# Editing an antibody against an IS30 family transposase

The target was an IS30 family transposase sequence from Bacillota.

Target sequence: MAVYKSITFDNRKKIAALYAKGMSISDISDEVGVALRTLYVELKRGATGKLDQNQRPAYDPVLAQRTYQENIRRRGSGPKRKEVKK

Starting antibody Fv, numbered sequentially along each chain: VH: QVQLVQSGGEVKKPGASVKVSCKASGYTFTIFMISWVRQAPGQGLEWMGWINPHKGKTNYEQKFQGRVTMTTDTSTGTAYMELRSLTSDDTAVYYCARSNGNFWDPDLAFALVVWGQGTTVTVSS VL: DIQLTQSPDSLAVSLGERATINCKSSQSESDDDIDSLLYAWYQQKPGQPPKLLIYWMDVRVSGVPDRFSGSGSGTDFTLTISSLQAEDVAVYYCQQKNYNPPTFGGGTKVDIK

Predicted complex (target, then binder):
């Protein structure tokens, strides 16, 4: 089990490549060194609403990176305020 | 097209059993779990259990333990749900539904993506 | 077991207006990212099976109109229809999945006022 830190964009690209091959999420976790729970949250960050060729929720690493950066900005970088629209 | 096609409606007497089939097509049958959900007239959705076609592992809601058997025939891509000792409270539409999670990915991403058309089972004396 | 309480039981909304459906869970996980993975919304029209609209709280299934959105945090989550259309008349169900069993809310019937 790997010890870790927030996911880098290089990690996201590696996750995407392994995921596209049909590798299990558990094996991707070990290969990339990202905790299993963190990887599930990551897959949601990159979720497109479509299924991929392996009939799993499709994962887009660019979308995931963008979503992550948006989430960090809203949670901890400035004053909290209500979202008016999405 | 991913599709789940169920067997036709049935009328049963109390004490009888019913076996509903669900033919899957358009995907590799053994990858995804099949859930069974029922809906009594005018009521909400009630989850009954799932079966993992990969090795036939099942998980049943407690109220159905001992009365329900879920099976699959991987050669035809068909799931079955048998409910025994029927009472009038079992009158419902029975649905099969496929998850978006698979047998080597944990349940955490579980949602019911594709639904069969439903099978009406009427239990009357 | 996790209990889901859906509100309101029924809702009448004028065409083009916003409809808001709430779902409340009896339990939550330790953070919002994990909680968000547990929730889905379904639409059901008379005589039809349910249709998945949104999974993981706010991920819209491909082909679902963007007037449908999900949101929430902790134990409270919401389905919003930003501009109600005639074809949106249906019963809506929330679902939570943790371990087993998954649970459904009791449903919210949406009608046009």
């Amino acid at each position: 089990m790997a010890v870790y830190k927030s996911i880098t964009f290089d990690n996201r690209k590696k996750i995407a490549a392994l995921y596209a091959k049909g590798m299990s999420i558990s094996d991707i976790s070990d290969e990339v060194g990202v905790a299993l729970r963190t990887l599930y949250v990551e897959l949601k960050r990159g979720a497109t609403g479509k299924l991929d060729q392996n009939q799993r929720p499709a994962y887009d690493p660019v979308l995931a990176q963008r979503t992550y950066q948006e989430n960090i900005r809203r949670r901890g970088s400035g004053p909290k305020r209500k979202e008016v629209k999405k | 097209q991913v599709q789940l096609v169920q067997s036709g409606g049935e009328v049963k007497k109390p004490g009888a059993s019913v076996k509903v089939s669900c033919k899957a097509s358009g995907y590799t049958f053994t990858i995804f779990m099949i859930s069974w959900v029922r809906q009594a007239p005018g009521q909400g959705l009630e989850w009954m259990g799932w079966i993992n076609p990969h090795k036939g592992k099942t998980n049943y809601e407690q109220k159905f333990q001992g009365r329900v058997t879920m099976t699959t025939d991987t050669s035809t891509g068909t799931a079955y749900m048998e409910l025994r000792s029927l009472t009038s409270d079992d009158t419902a539409v029975y649905y099969c539904a496929r998850s978006n999670g698979n047998f080597w990915d944990p349940d955490l991403a579980f949602a019911l993506v594709v639904w069969g058309q439903g099978t009406t089972v009427t239990v009357s004396s | 077991d996790i209990q889901l309480t859906q509100s309101p039981d029924s809702l009448a909304v004028s065409l083009g207006e916003r409809a808001t459906i709430n779902c409340k869970s009896s339990q939550s996980e330790s953070d919002d990212d994990i909680d968000s993975l547990l929730y889905a919304w379904y639409q059901q029209k008379p005589g039809q099976p349910p249709k998945l609209l949104i999974y993981w709280m706010d991920v819209r299934v491909s082909g679902v109109p963007d007037r449908f959105s999900g949101s929430g945090s902790g134990t409270d989550f919401t389905l919003t229809i930003s501009s109600l259309q005639a074809e949106d008349v249906a019963v809506y169900y929330c679902q939570q999945k943790n371990y087993n069993p998954p649970t459904f809310g009791g449903g919210t019937k949406v009608d046009i006022k």

Every structure and binding outcome here came from computation, and none from experiment.

## Candidate 1: heavy-chain R98D, light-chain D33L

Heavy-chain R98D with light-chain D33L was likely a setback against the starting design, the first reference. In CDR-H3, Arg98 had grazed target Leu51 and Gln55. In CDR-L1, Asp33 had met target Val41 and formed a salt bridge with Arg75, which leucine cannot do. The variant could not be placed reliably, so the cause stayed uncertain.

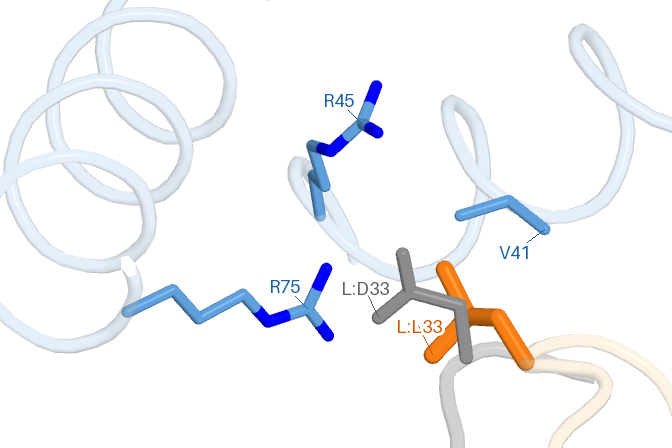
Light-chain D33L laid onto the earlier pose near target Val41, Arg45 and Arg75, with the old side chain gray, the new one orange and target residues blue. The close-ups each come from a single predicted structure, whose polar contacts are dashed; the text follows the consensus of the predictions, so the two can differ.

## Candidate 2: light-chain V61M

With light-chain V61M, the predicted interaction benefited greatly. This CDR-L2 position only brushed target Gly49 before and after, which does not explain the gain. Elsewhere, heavy-chain Arg98 acquired a hydrogen bond to target Gln55. The variant became the reference.

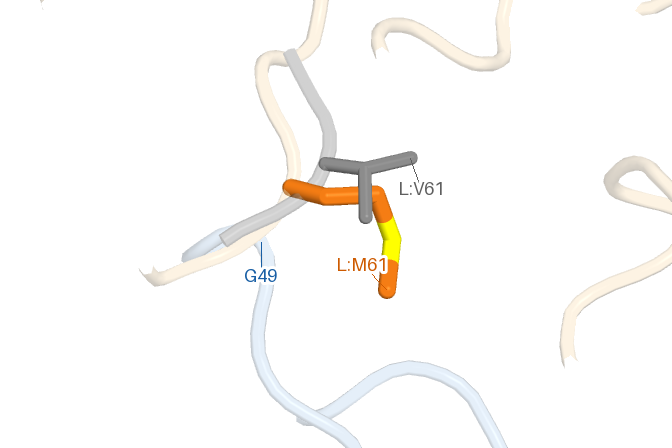
Light-chain V61M beside target Gly49.

## Candidate 3: heavy-chain K55S and N102Y

Heavy-chain K55S and N102Y together seemed not to matter for predicted binding. Position 55, in CDR-H2, stayed clear of the target. In CDR-H3, tyrosine rested against target Arg56, which asparagine had only skimmed. Aromatic rings often suit arginine, but the pair brought no net gain and was dropped.

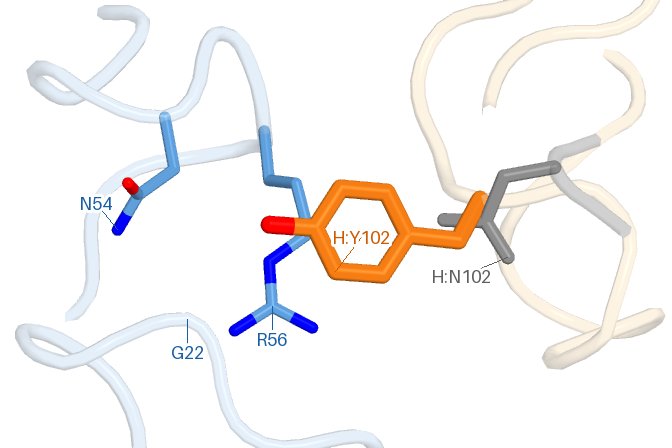
Heavy-chain N102Y with target Gly22, Asn54 and Arg56.

## Candidate 4: light-chain S36D and D58R

Once light-chain S36D and D58R were made, the modelled interaction was badly undermined. In CDR-L1, Asp36 replaced serine's hydrogen bond to target Lys44 with a salt bridge. In CDR-L2, however, Arg58 gave up aspartate's bridge to that lysine, and light-chain Trp56 lost its backbone hydrogen bond there. A positive charge beside Lys44 plausibly disturbed the cluster. Neither edit was kept.

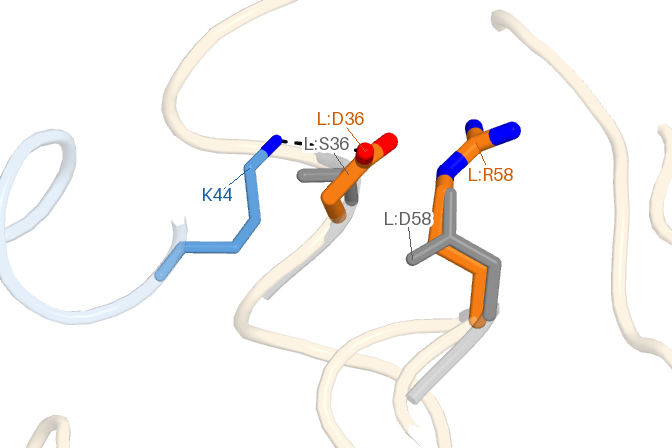
Light-chain S36D and D58R around target Lys44.

## Candidate 5: heavy-chain Y27G and W104F

Computation placed heavy-chain Y27G with W104F far below the reference. Glycine removed a faint CDR-H1 contact with target Gln55, while CDR-H3's smaller Phe104 hardly reached target Ser24, where tryptophan had rested. Lost surface or a floppier CDR-H1 could have been responsible, and both edits were discarded.

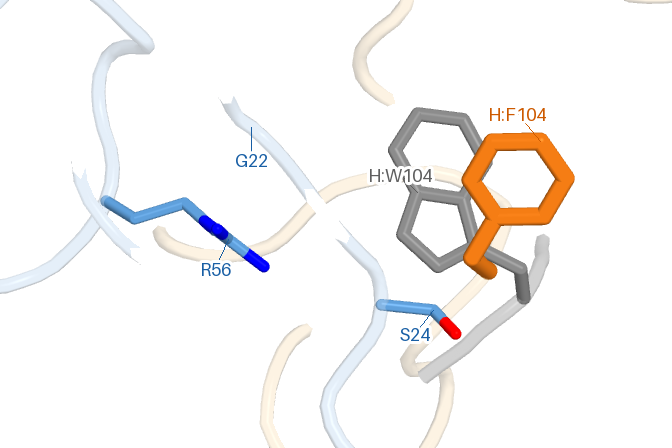
Heavy-chain W104F with target Gly22, Ser24 and Arg56.

## Candidate 6: light-chain D32I and S36D

In silico, light-chain D32I with S36D was expected to lower affinity sharply. The pose shifted, and CDR-L1 position 32 exchanged a glancing contact with target Arg81 for packing against Arg37. Asp36 lost serine's hydrogen bond to target Lys44 and merely grazed Lys82. S36D had appeared in both this setback and candidate 4, though never alone. The reference stood.

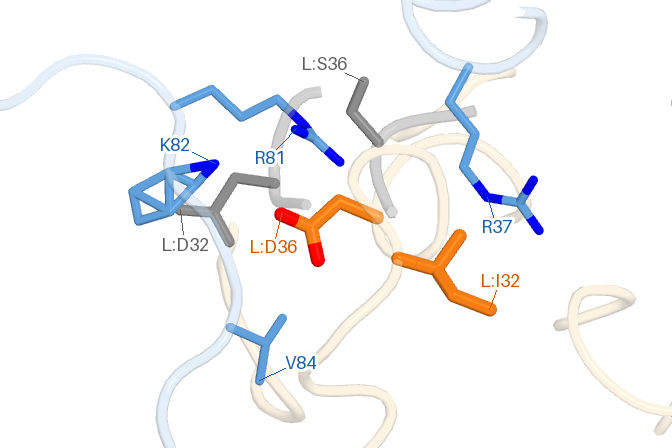
Light-chain D32I and S36D with target Arg37, Arg81, Lys82 and Val84, the old binder laid onto the new pose.

## Candidate 7: heavy-chain N100L, light-chain I34V

Heavy-chain N100L with light-chain I34V was likely an improvement. In CDR-H3, leucine settled against target Pro57, which asparagine had scarcely reached, and a nonpolar side chain suits proline's ring. CDR-L1's Val34 kept isoleucine's contact with target Arg37, although heavy-chain Trp104 left target Ser24. The new packing may explain the gain, but the edits were not separated. Both entered the reference.

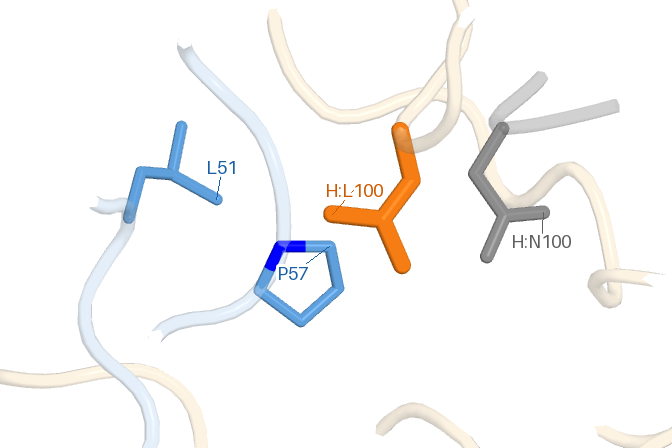
Heavy-chain N100L with target Leu51 and Pro57.

## Candidate 8: light-chain D31K and L37V

With light-chain D31K and L37V, both in CDR-L1, the predicted interaction suffered. Asp31 had lightly touched target Lys82, whereas lysine made no lasting contact, perhaps through charge repulsion. Leu37 had lain against target Tyr40 and Lys44, but valine only brushed Tyr40. Neither edit was retained.

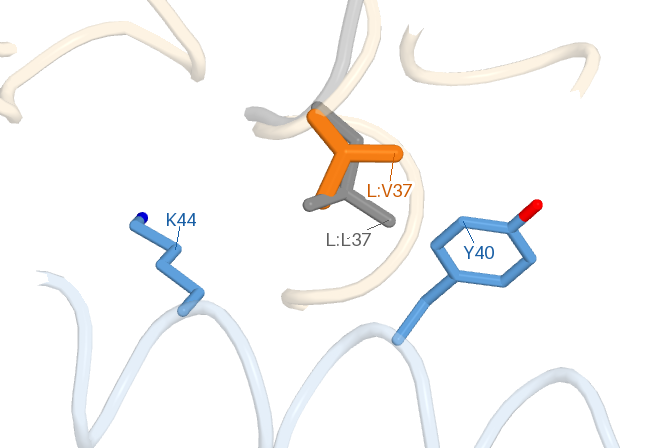
Light-chain L37V with target Tyr40 and Lys44.

## Candidate 9: heavy-chain V113F, light-chain S62R

Heavy-chain V113F with light-chain S62R seemed to hurt predicted binding severely. In CDR-H3, Phe113 pressed against target Leu51, which valine had grazed. CDR-L2's Arg62 kept serine's backbone hydrogen bond to target Gly49 and its contact with Lys50. Heavy-chain Arg98, however, lost target Gln55. Crowding or added positive charge beside Lys50 may have been the cost, and both edits were dropped.

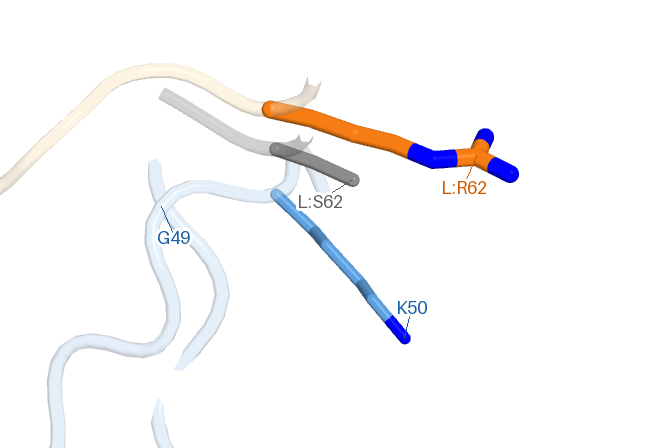
Light-chain S62R with target Gly49 and Lys50.

## Candidate 10: heavy-chain F32N, light-chain L37I

Once heavy-chain F32N and light-chain L37I were made, the modelled interaction was greatly weakened. CDR-H1 traded ring packing against target Gln55 for a hydrogen bond to its backbone, possibly a poor exchange. Ile37 retained only a trace of leucine's contact with target Tyr40, and neighbouring light-chain Ser36 lost its hydrogen bond to target Lys44. The reference was unchanged.

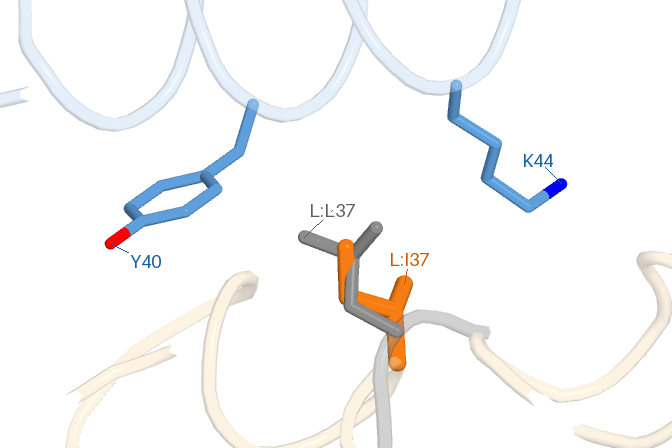
Light-chain L37I with target Tyr40 and Lys44.

## Candidate 11: light-chain D32E

Light-chain D32E was computed to be about level with the reference. Neither acid held a steady target contact from this CDR-L1 position, so lengthening the side chain while keeping its charge presumably changed little. The edit was not adopted.

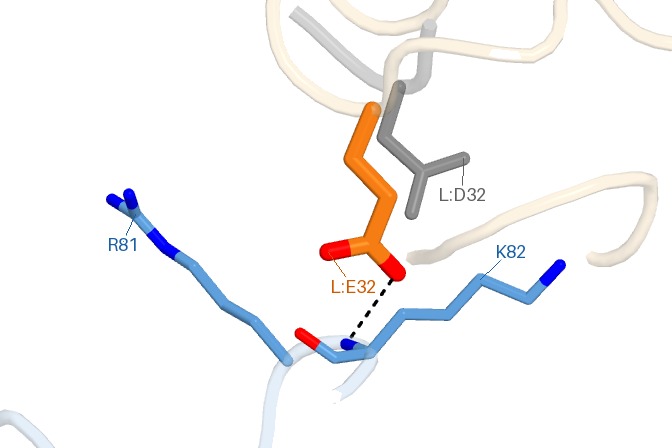
Light-chain D32E with target Arg81 and Lys82.

## Candidate 12: light-chain L37N

In silico, light-chain L37N was not expected to alter affinity appreciably. Asparagine gave up leucine's packing against target Tyr40 and only skimmed Lys44, while light-chain Trp56 picked up Tyr40. Leucine's contacts therefore looked dispensable, suggesting that their loss alone did not explain candidates 8 and 10. Leu37 stayed.

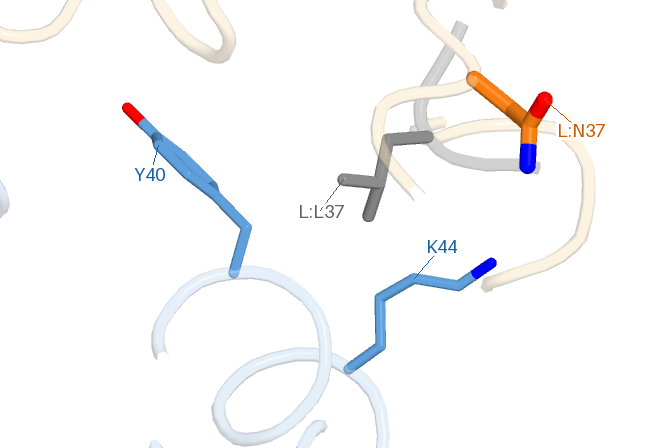
Light-chain L37N with target Tyr40 and Lys44.

## Candidate 13: light-chain V34Y and Y55N

Light-chain V34Y with Y55N was likely a major setback. Val34 had leaned on target Arg37, and framework Tyr55 on target Gly49 and Pro57. No trustworthy pose emerged, leaving extra bulk at 34 and the missing ring at 55 as unconfirmed explanations. Both edits were discarded.

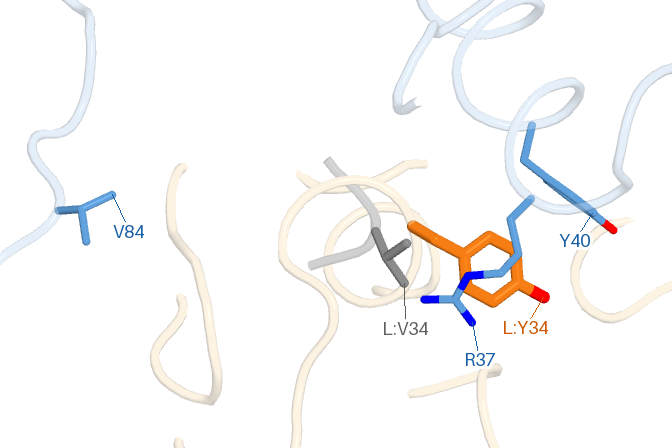
Light-chain V34Y with target Arg37, Tyr40 and Val84.

## Candidate 14: light-chain Y55F

With light-chain Y55F, the predicted interaction was essentially unaffected. Phenylalanine lost tyrosine's contact with target Gly49 but still covered Pro57, suggesting that the hydroxyl contributed little. The reference kept tyrosine.

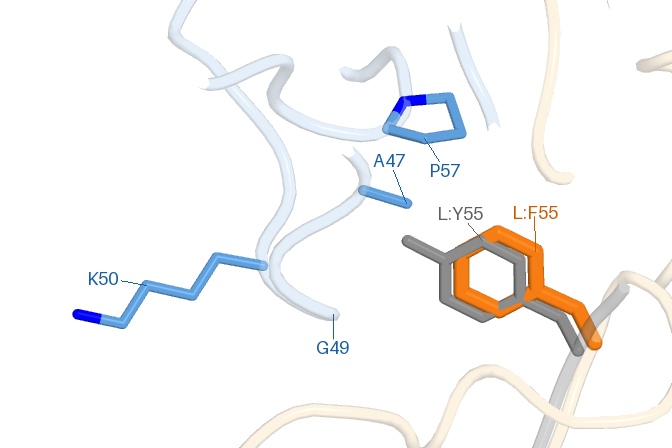
Light-chain Y55F with target Ala47, Gly49, Lys50 and Pro57.

## Candidate 15: heavy-chain N102Y, light-chain S36L

Heavy-chain N102Y with light-chain S36L seemed to help predicted binding. The pose shifted, and Tyr102 lay against target Gly22 and Arg56, going beyond asparagine's faint Arg56 contact. Leu36 exchanged serine's hydrogen bond to target Lys44 for nonpolar packing against Tyr40, while light-chain Asp35 gained a backbone hydrogen bond to that lysine. N102Y had brought no gain in candidate 3, hinting at leucine or the combination, though its partner edit and background differed. This became the reference.

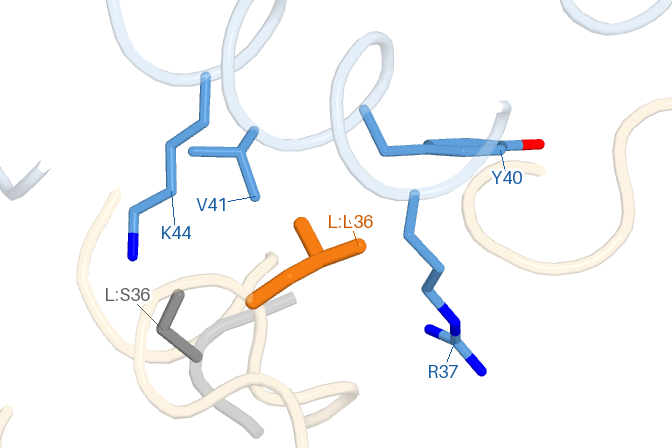
Light-chain S36L with target Arg37, Tyr40, Val41 and Lys44.

## Candidate 16: heavy-chain F32Q, light-chain D33W

Once heavy-chain F32Q and light-chain D33W were made, the modelled interaction was seriously undermined. Like asparagine earlier, Gln32 swapped ring packing against target Gln55 for a hydrogen bond to its backbone. Trp33 lost aspartate's light contacts with target Arg37 and Val41, and light-chain Asp35 released target Lys44. Either edit could have caused the decline, and neither was kept.

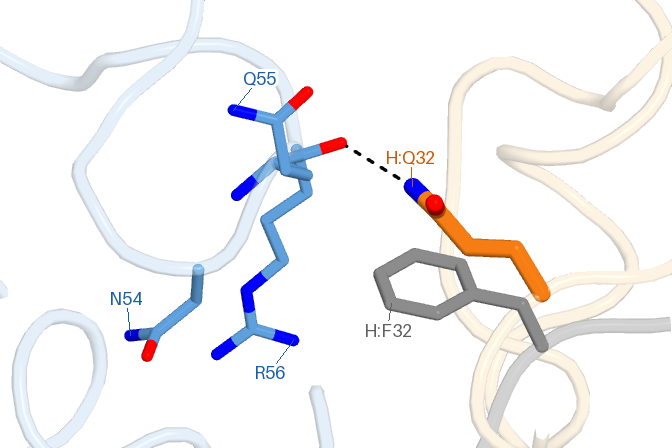
Heavy-chain F32Q with target Asn54, Gln55 and Arg56.

## What the predictions favor

Candidate 15 was the best design, with a confidently modelled interface and predicted binding far better than the start. It carried heavy-chain N100L and N102Y and light-chain I34V, S36L and V61M.

Final sequence: VH: QVQLVQSGGEVKKPGASVKVSCKASGYTFTIFMISWVRQAPGQGLEWMGWINPHKGKTNYEQKFQGRVTMTTDTSTGTAYMELRSLTSDDTAVYYCARSLGYFWDPDLAFALVVWGQGTTVTVSS VL: DIQLTQSPDSLAVSLGERATINCKSSQSESDDDVDLLLYAWYQQKPGQPPKLLIYWMDVRMSGVPDRFSGSGSGTDFTLTISSLQAEDVAVYYCQQKNYNPPTFGGGTKVDIK

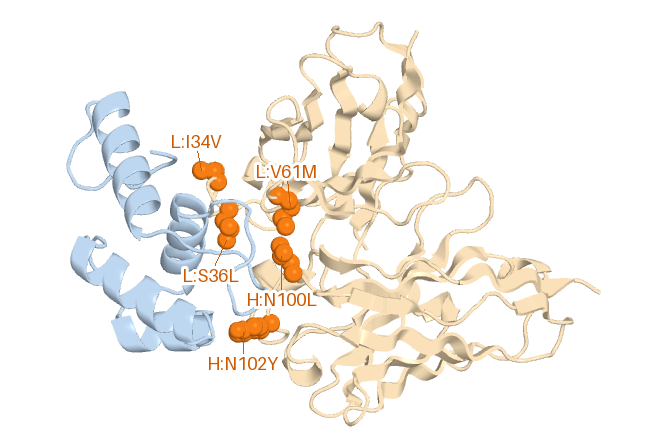
The final complex, with the target pale blue, the binder pale orange and side chains that differ from the start as orange spheres.

Along the target's Gln55–Pro57 loop, the predictions favor aromatic and nonpolar cover. Heavy-chain Tyr27 and Phe32 met Gln55, with heavy-chain Arg98 bonding to its backbone. Heavy-chain Tyr102 met Arg56, while heavy-chain Leu100 and Leu108 and light-chain Tyr55 covered Pro57. Nearby, heavy-chain Trp104 rested on target Ser24.

The target's positive charges called for acids: heavy-chain Asp105 for Arg56, heavy-chain Asp107 for Arg37 and light-chain Asp58 for Lys44. Target Tyr40 took hydrophobic contact from light-chain Leu36 and Trp56. Light-chain Met61 was the only gain isolated to a single edit, although its own contacts did not explain it.

The predictions argue against new positive charge near target Lys44 or Lys50, aspartate at light-chain 36, polar replacements for heavy-chain Phe32, and removing heavy-chain Arg98 or the ring at light-chain 55. Each of those warnings came from paired edits, so individual blame remained uncertain.